# Reshaping a nanobody against a DUF6883 protein

The target is a DUF6883 domain-containing protein from Methylobacterium.

Target sequence: MNPAKIVGYLLNLHHALGGPKAQFFLAFGFSVSDPETLGRAILDHAVPDHFAGRVVGKAGDIRLVYAGPIRTPDGRNPRIRTVWLAEAHNTARFITAYPDR

Starting nanobody, numbered sequentially rather than by an antibody scheme: QVQLVESGGGLVQAGDSLTLSCAASGRTSSIHTMGWFRQHPGKEREFVASIDLNSGFTYYADSVKGRFTISRDDVKNMVYLQMNSLKPEDTAVYYCAAAGYAADIDDADDYYYWGQGTQVTVSS

Modelled complex:
Amino acid sequence: MNPAKIVGYLLNLHHALGGPKAQFFLAFGFSVSDPETLGRAILDHAVPDHFAGRVVGKAGDIRLVYAGPIRTPDGRNPRIRTVWLAEAHNTARFITAYPDR
Amino acid sequence: QVQLVESGGGLVQAGDSLTLSCAASGRTSSIHTMGWFRQHPGKEREFVASIDLNSGFTYYADSVKGRFTISRDDVKNMVYLQMNSLKPEDTAVYYCAAAGYAADIDDADDYYYWGQGTQVTVSS
């Protein structure tokens, strides 16, 4: 999928905050009591300037990778990668995020 | 093309500590994440811990957080799992696994390479 054709980025906050993924975000000042702030930060990270490429996943699915700083409540704004599943109707669904370094 | 070999499993008593090791060989430049999964008798594999090989950041399942520590030795291409305060419910086959770029860290289906598994048995 060409990233320029993506018309929507979908984020399930339960998935983004589930289990081990939450550990990273809580360390930078995000809170479980304000999940919308994390959701906005993840969505705002997936901008054209951060696009780092596409990868074919193990199951043959197409994954879009963005790399760049994420705005965090504590202002440290670490570099991260966000990974998105390319889906039908030119949408991308959030899979995971991790530190970029 | 990547081979993973676990060692260090065994029979221990509740409260004991145990260290598992995973040696990686072959085309290791293709791996980005290494981790541990475990499989209880009759259950699906479940995530235990992982480490991002670029940043060193570590992730843990809630059930082991504070008791288990994952670490690495980049010179030896080794990953370790230090298991402290073991409980009978930690009894499982432990698998070392490796994934490439863009894997979801706690999703076993995203891991390309798997070791043979090593049995850990914790008796009361």

All structures and effects of replacements here are inferred from computational predictions, not measured.

## 1. What happens when the binder takes Asp110 to Glu and Tyr112 to Gly?

This CDR3 pair is expected to reduce affinity sharply, so the starting design remains the reference. There, Asp110 forms a salt bridge with target Arg63, and Tyr112 rests against target Lys58. The variant cannot be placed reliably, and either replacement could be responsible.

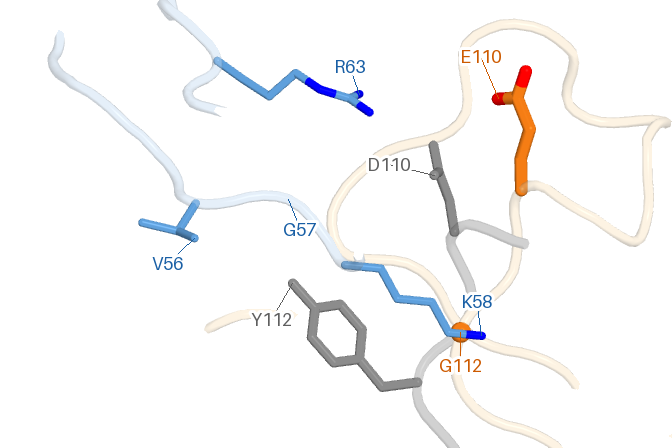
Asp110 to Glu and Tyr112 to Gly near target Lys58 and Arg63, with old side chains gray, new ones orange and target residues blue. Throughout, dashed lines are the polar contacts of just the one model drawn; only those that persist from model to model count as bonds in the text.

## 2. How does Asp104 to Glu fare in CDR3?

It is expected to reduce affinity greatly. Asp104 pairs with target Lys21 and touches target Ile95, while glutamate yields no dependable complex. Since the charge is unchanged, side-chain length probably matters.

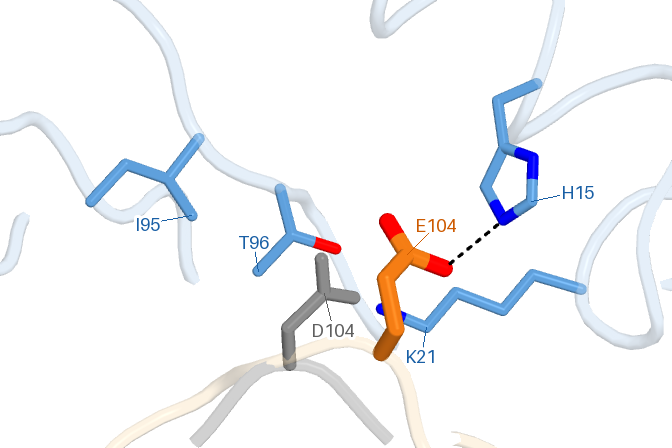
Asp104 to Glu near target Lys21 and Ile95.

## 3. What about Phe57 to Lys in CDR2 with Tyr112 to Phe in CDR3?

A large reduction in affinity is expected. Phe57 lies against target Phe24 and Pro99, a nonpolar surface that may suit lysine poorly. Position 112 loses only a hydroxyl, but the effects cannot be separated, and the variant's placement is uncertain.

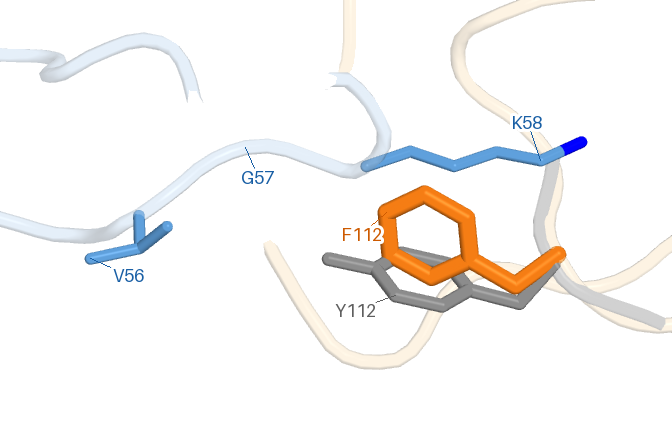
Tyr112 to Phe near target Lys58, with the variant overlaid on the earlier pose.

## 4. What does Asp110 to Glu do alone?

This too is expected to reduce affinity sharply, enough to account for the first variant's result. No reliable complex emerges, suggesting that the salt bridge to target Arg63 needs aspartate's shorter reach.

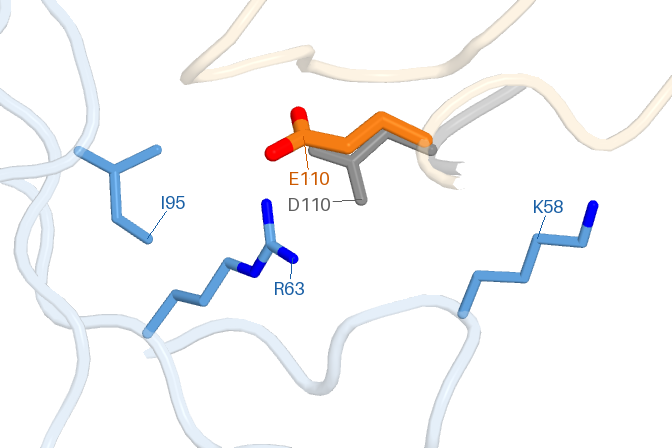
Asp110 to Glu near target Arg63, overlaid on the earlier pose.

## 5. What follows from Asp52 to Tyr in CDR2?

Affinity is expected to stay about the same, and the reference stands. Tyrosine settles against target Tyr98 and Pro99, which aspartate only grazes. Binder Tyr101 and Ala102 meanwhile trade some contacts for others, so the rearrangement may simply balance out.

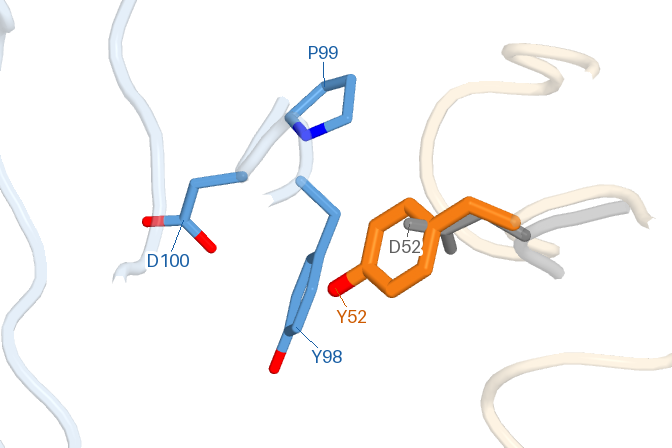
Asp52 to Tyr beside target Tyr98 and Pro99.

## 6. Where does Tyr101 to Glu in CDR3 lead?

It is expected to enhance affinity greatly, and this variant becomes the reference. Tyrosine lies against target Val55, Val65 and Arg81; glutamate keeps the Val55 contact and forms a salt bridge with Arg81. Matching that positive charge probably explains the gain, though binder Ile105 also reaches target Lys21.

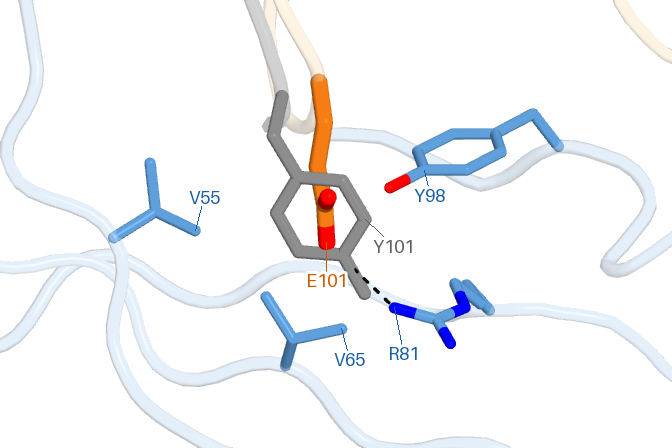
Tyr101 to Glu among target Val55, Val65 and Arg81.

## 7. And if the charge is reversed, with Glu101 to Lys?

The reversal is expected to reduce affinity, so Glu101 stays. The salt bridge disappears, and lysine merely brushes target Val55, Val83 and Tyr98. This fits a preference for negative charge beside target Arg81.

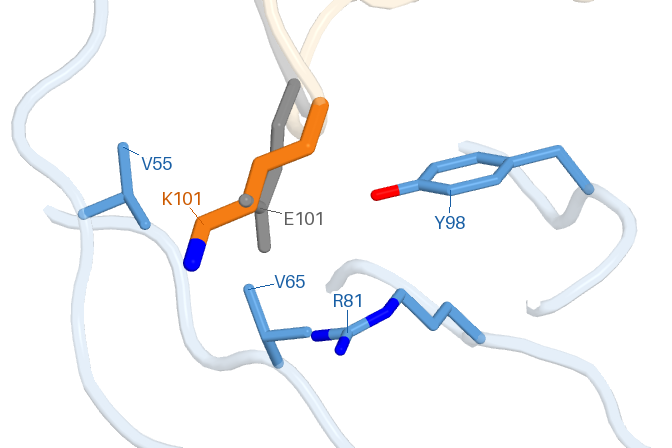
Glu101 to Lys near target Val55 and Arg81.

## 8. What comes of Asp104 to Gly with Tyr111 to Phe?

Together these CDR3 replacements are expected to reduce affinity severely. The binding arrangement becomes uncertain. Glycine cannot form Asp104's salt bridge to target Lys21, whereas Tyr111 bonds to target Lys58 through its backbone, which phenylalanine retains. Position 104 is thus the likelier cause, though it is not isolated.

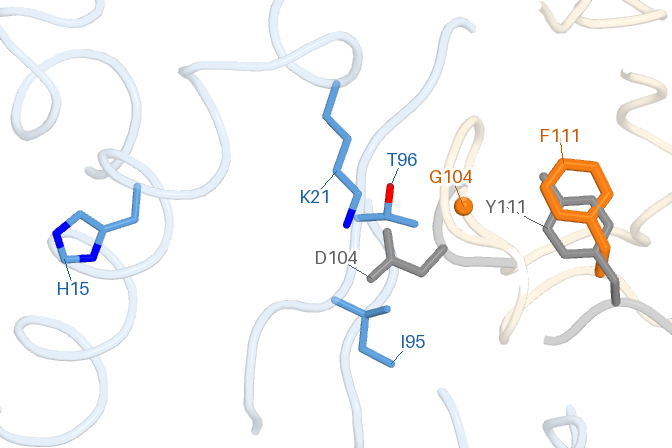
Asp104 to Gly and Tyr111 to Phe, with target Lys21 and Ile95.

## 9. How does CDR3 respond to Asp104 to Lys and Asp109 to Phe?

Expected affinity falls steeply, and no trustworthy complex results. Asp109 only skims target Lys58, while Asp104 pairs with target Lys21. A lysine facing that lysine could be repelled, although phenylalanine may contribute too.

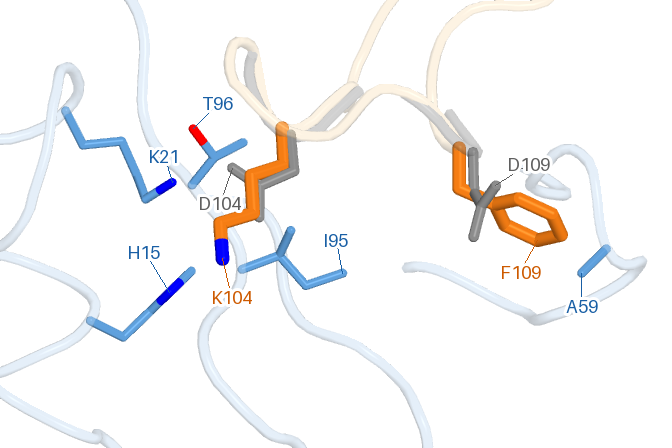
Asp104 to Lys and Asp109 to Phe, overlaid on the earlier pose, with target Lys21, Ala59 and Ile95.

## 10. What of Ile105 to Trp with Tyr112 to Asn, both in CDR3?

The pair is expected to enhance affinity, and both enter the reference. Tryptophan keeps isoleucine's contacts with target Pro20 and Lys21, adding hydrogen bonds to target Thr96 and the backbone of target Ala97. Asparagine gives up tyrosine's packing and hydrogen bond at target Lys58. Tryptophan's additions plausibly outweigh that loss, but neither replacement is tested alone.

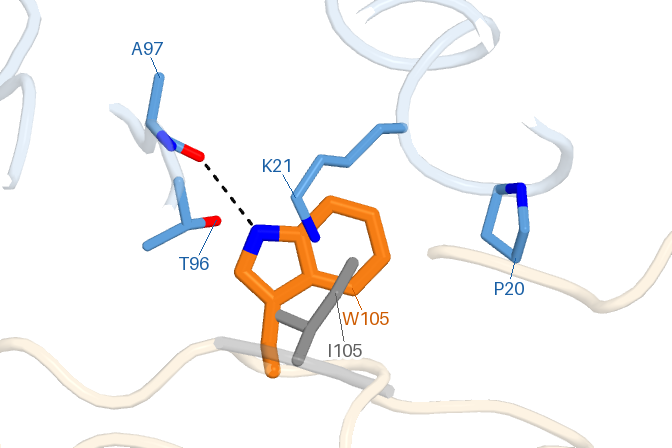
Ile105 to Trp among target Pro20, Lys21, Thr96 and Ala97.

## 11. Does Tyr59 to His in CDR2 make a difference?

It is expected to reduce affinity, so tyrosine stays. Both rings touch target Phe24, but binder His32 loses target Tyr98 and binder Phe57 loses target Phe28. Other contacts form, leaving the cause unclear.

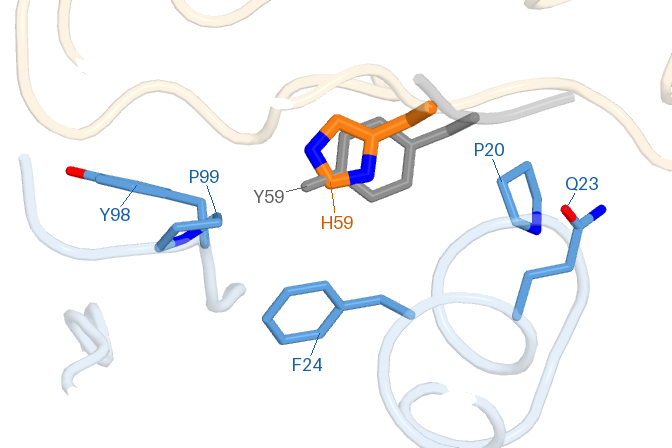
Tyr59 to His beside target Gln23 and Phe24.

## 12. What do Ser55 to Leu in CDR2 and Tyr111 to Gln in CDR3 bring?

Enhanced affinity is expected, making this variant the reference. Position 55 still touches target Pro99, and the backbone at 111 still bonds to target Lys58. Leucine may suit the nonpolar proline better, and binder Glu101 gains a backbone hydrogen bond to target Tyr98. Other contacts come and go, however, and neither replacement can claim the credit.

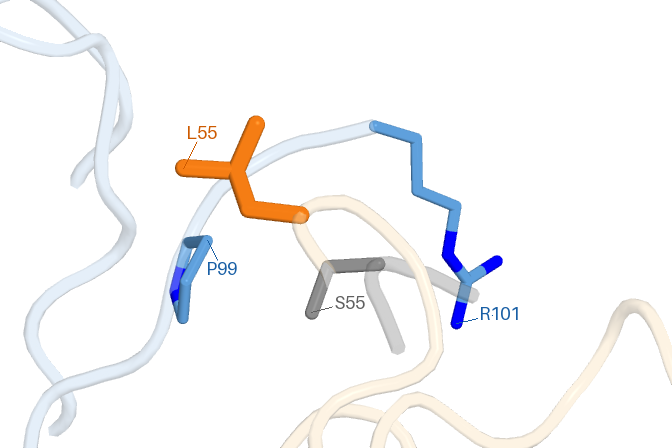
Ser55 to Leu near target Pro99 and Arg101.

## 13. How about Asp109 to Glu with Asp110 to Tyr?

These CDR3 neighbours are expected to reduce affinity greatly, and the variant finds no convincing position. Asp109 has little contact to lose, so removing Asp110's salt bridge to target Arg63 is the more plausible cause.

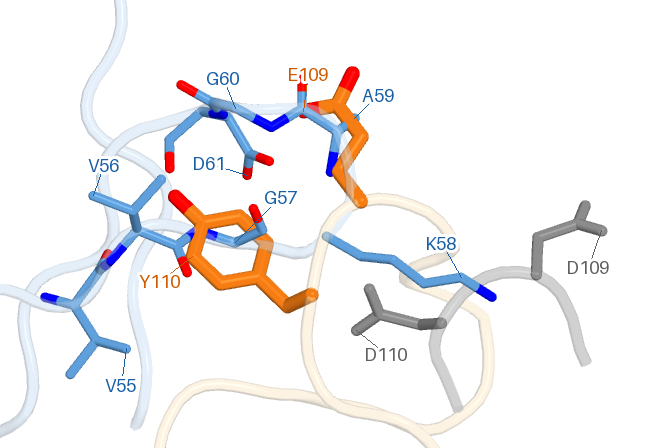
Asp109 to Glu and Asp110 to Tyr near target Lys58, overlaid on the earlier pose.

## 14. What results from Asn54 to Asp in CDR2 and Asp109 to Ser in CDR3?

The combination is expected to reduce affinity sharply. Asp54 gains a salt bridge to target Arg101, and Ser109 a backbone hydrogen bond to target Lys58. Yet asparagine's packing and hydrogen bond at target Asp100 vanish, as does some packing by binder Phe57, Tyr59 and Asp106. A new salt bridge apparently need not repay such losses.

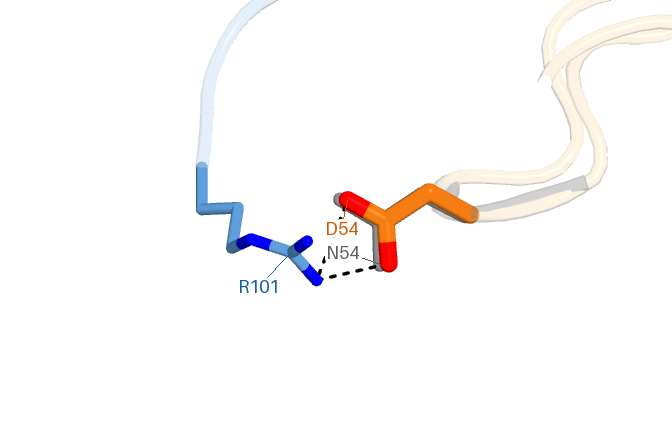
Asn54 to Asp beside target Arg101, with the old binder overlaid on the new pose.

## 15. What if Tyr59 to Lys accompanies Asp109 to Asn?

Much lower affinity is expected. Tyr59 lies against target Gln23 and Phe24, whereas lysine holds no lasting contact; position 109 remains marginal. Taken with the histidine variant, this suggests that the target helix prefers tyrosine's larger ring.

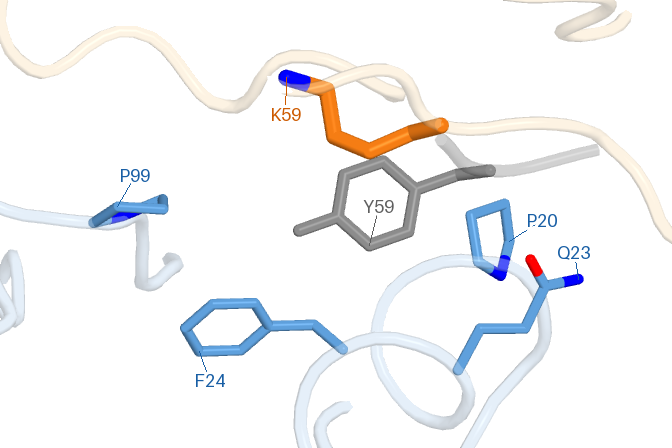
Tyr59 to Lys near target Gln23 and Phe24.

## 16. How does Asp52 to Tyr behave in the present reference?

Now it is expected to reduce affinity greatly. Position 52 shifts from target Pro99 to Tyr98, and binder Asn54, Phe57 and Tyr59 lose contacts, although Leu55 and Phe57 gain others. The once neutral ring may no longer fit after the intervening replacements.

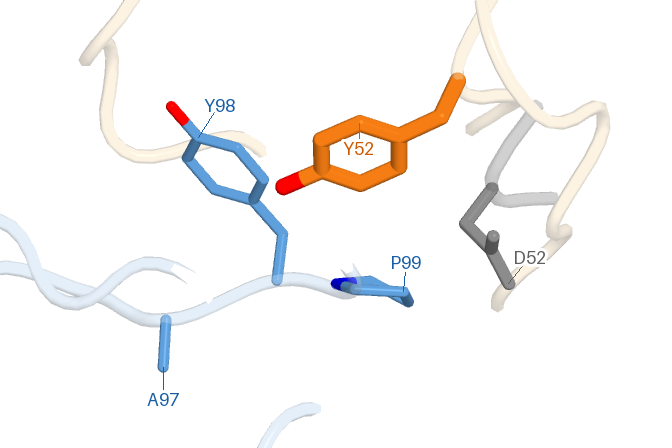
Asp52 to Tyr beside target Ala97, Tyr98 and Pro99.

## 17. What is the effect of Leu55 to Trp with Trp105 to Asp?

This variant is expected to reduce affinity severely, and its placement is unresolved. Aspartate removes the broad ring lying against target Pro20 and Lys21, while tryptophan at 55 may crowd target Pro99. Either could explain the loss.

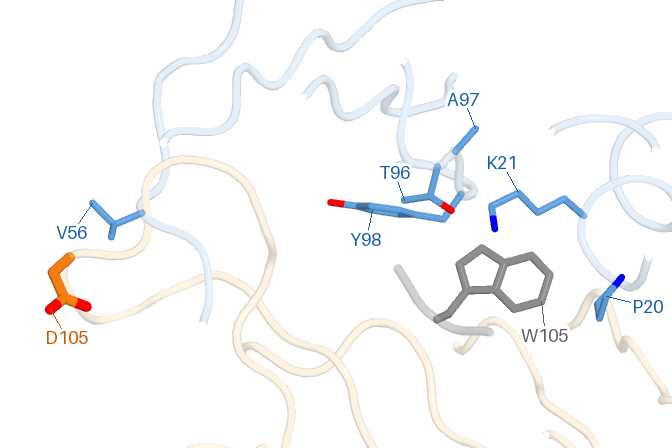
Trp105 to Asp near target Pro20, Lys21 and Thr96, overlaid on the earlier pose.

## What does this target want from a binder?

Variant 12 is the best overall, with predicted affinity far above the start and a confidently modelled interface. It carries Ser55 to Leu, Tyr101 to Glu, Ile105 to Trp, Tyr111 to Gln and Tyr112 to Asn.

Final sequence: QVQLVESGGGLVQAGDSLTLSCAASGRTSSIHTMGWFRQHPGKEREFVASIDLNLGFTYYADSVKGRFTISRDDVKNMVYLQMNSLKPEDTAVYYCAAAGEAADWDDADDQNYWGQGTQVTVSS

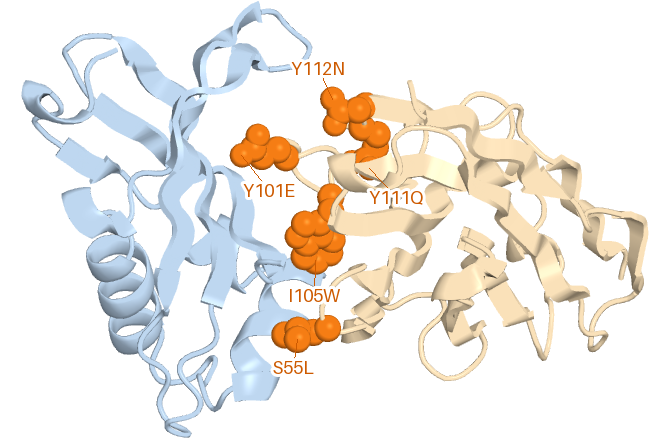
The final complex, with the target pale blue, the binder pale orange and side chains that differ from the start as orange spheres.

The predictions favor an acidic CDR3 facing the target's positive charges: Glu101 at target Arg81, Asp110 at target Arg63, and Asp104, alongside the unvaried Asp106, at target Lys21. Trp105 supplies both packing and hydrogen bonds, although its benefit appears only in a paired replacement. Position 111 bonds through its backbone, and 112 need not be aromatic.

In CDR2, they favor keeping Phe57 and Tyr59 against the target's helical surface from Gln23 to Phe28, Asn54 at target Asp100, and Leu55 with a small Asp52 beside target Pro99. Much of this evidence also comes from pairs.

They disfavor lengthening binder Asp104 or Asp110 even to glutamate, putting positive charge at 101, and exchanging Tyr59 for histidine. Lysine in place of the CDR2 aromatics also looks unfavorable, as does a new contact gained at the expense of its neighbours' fit.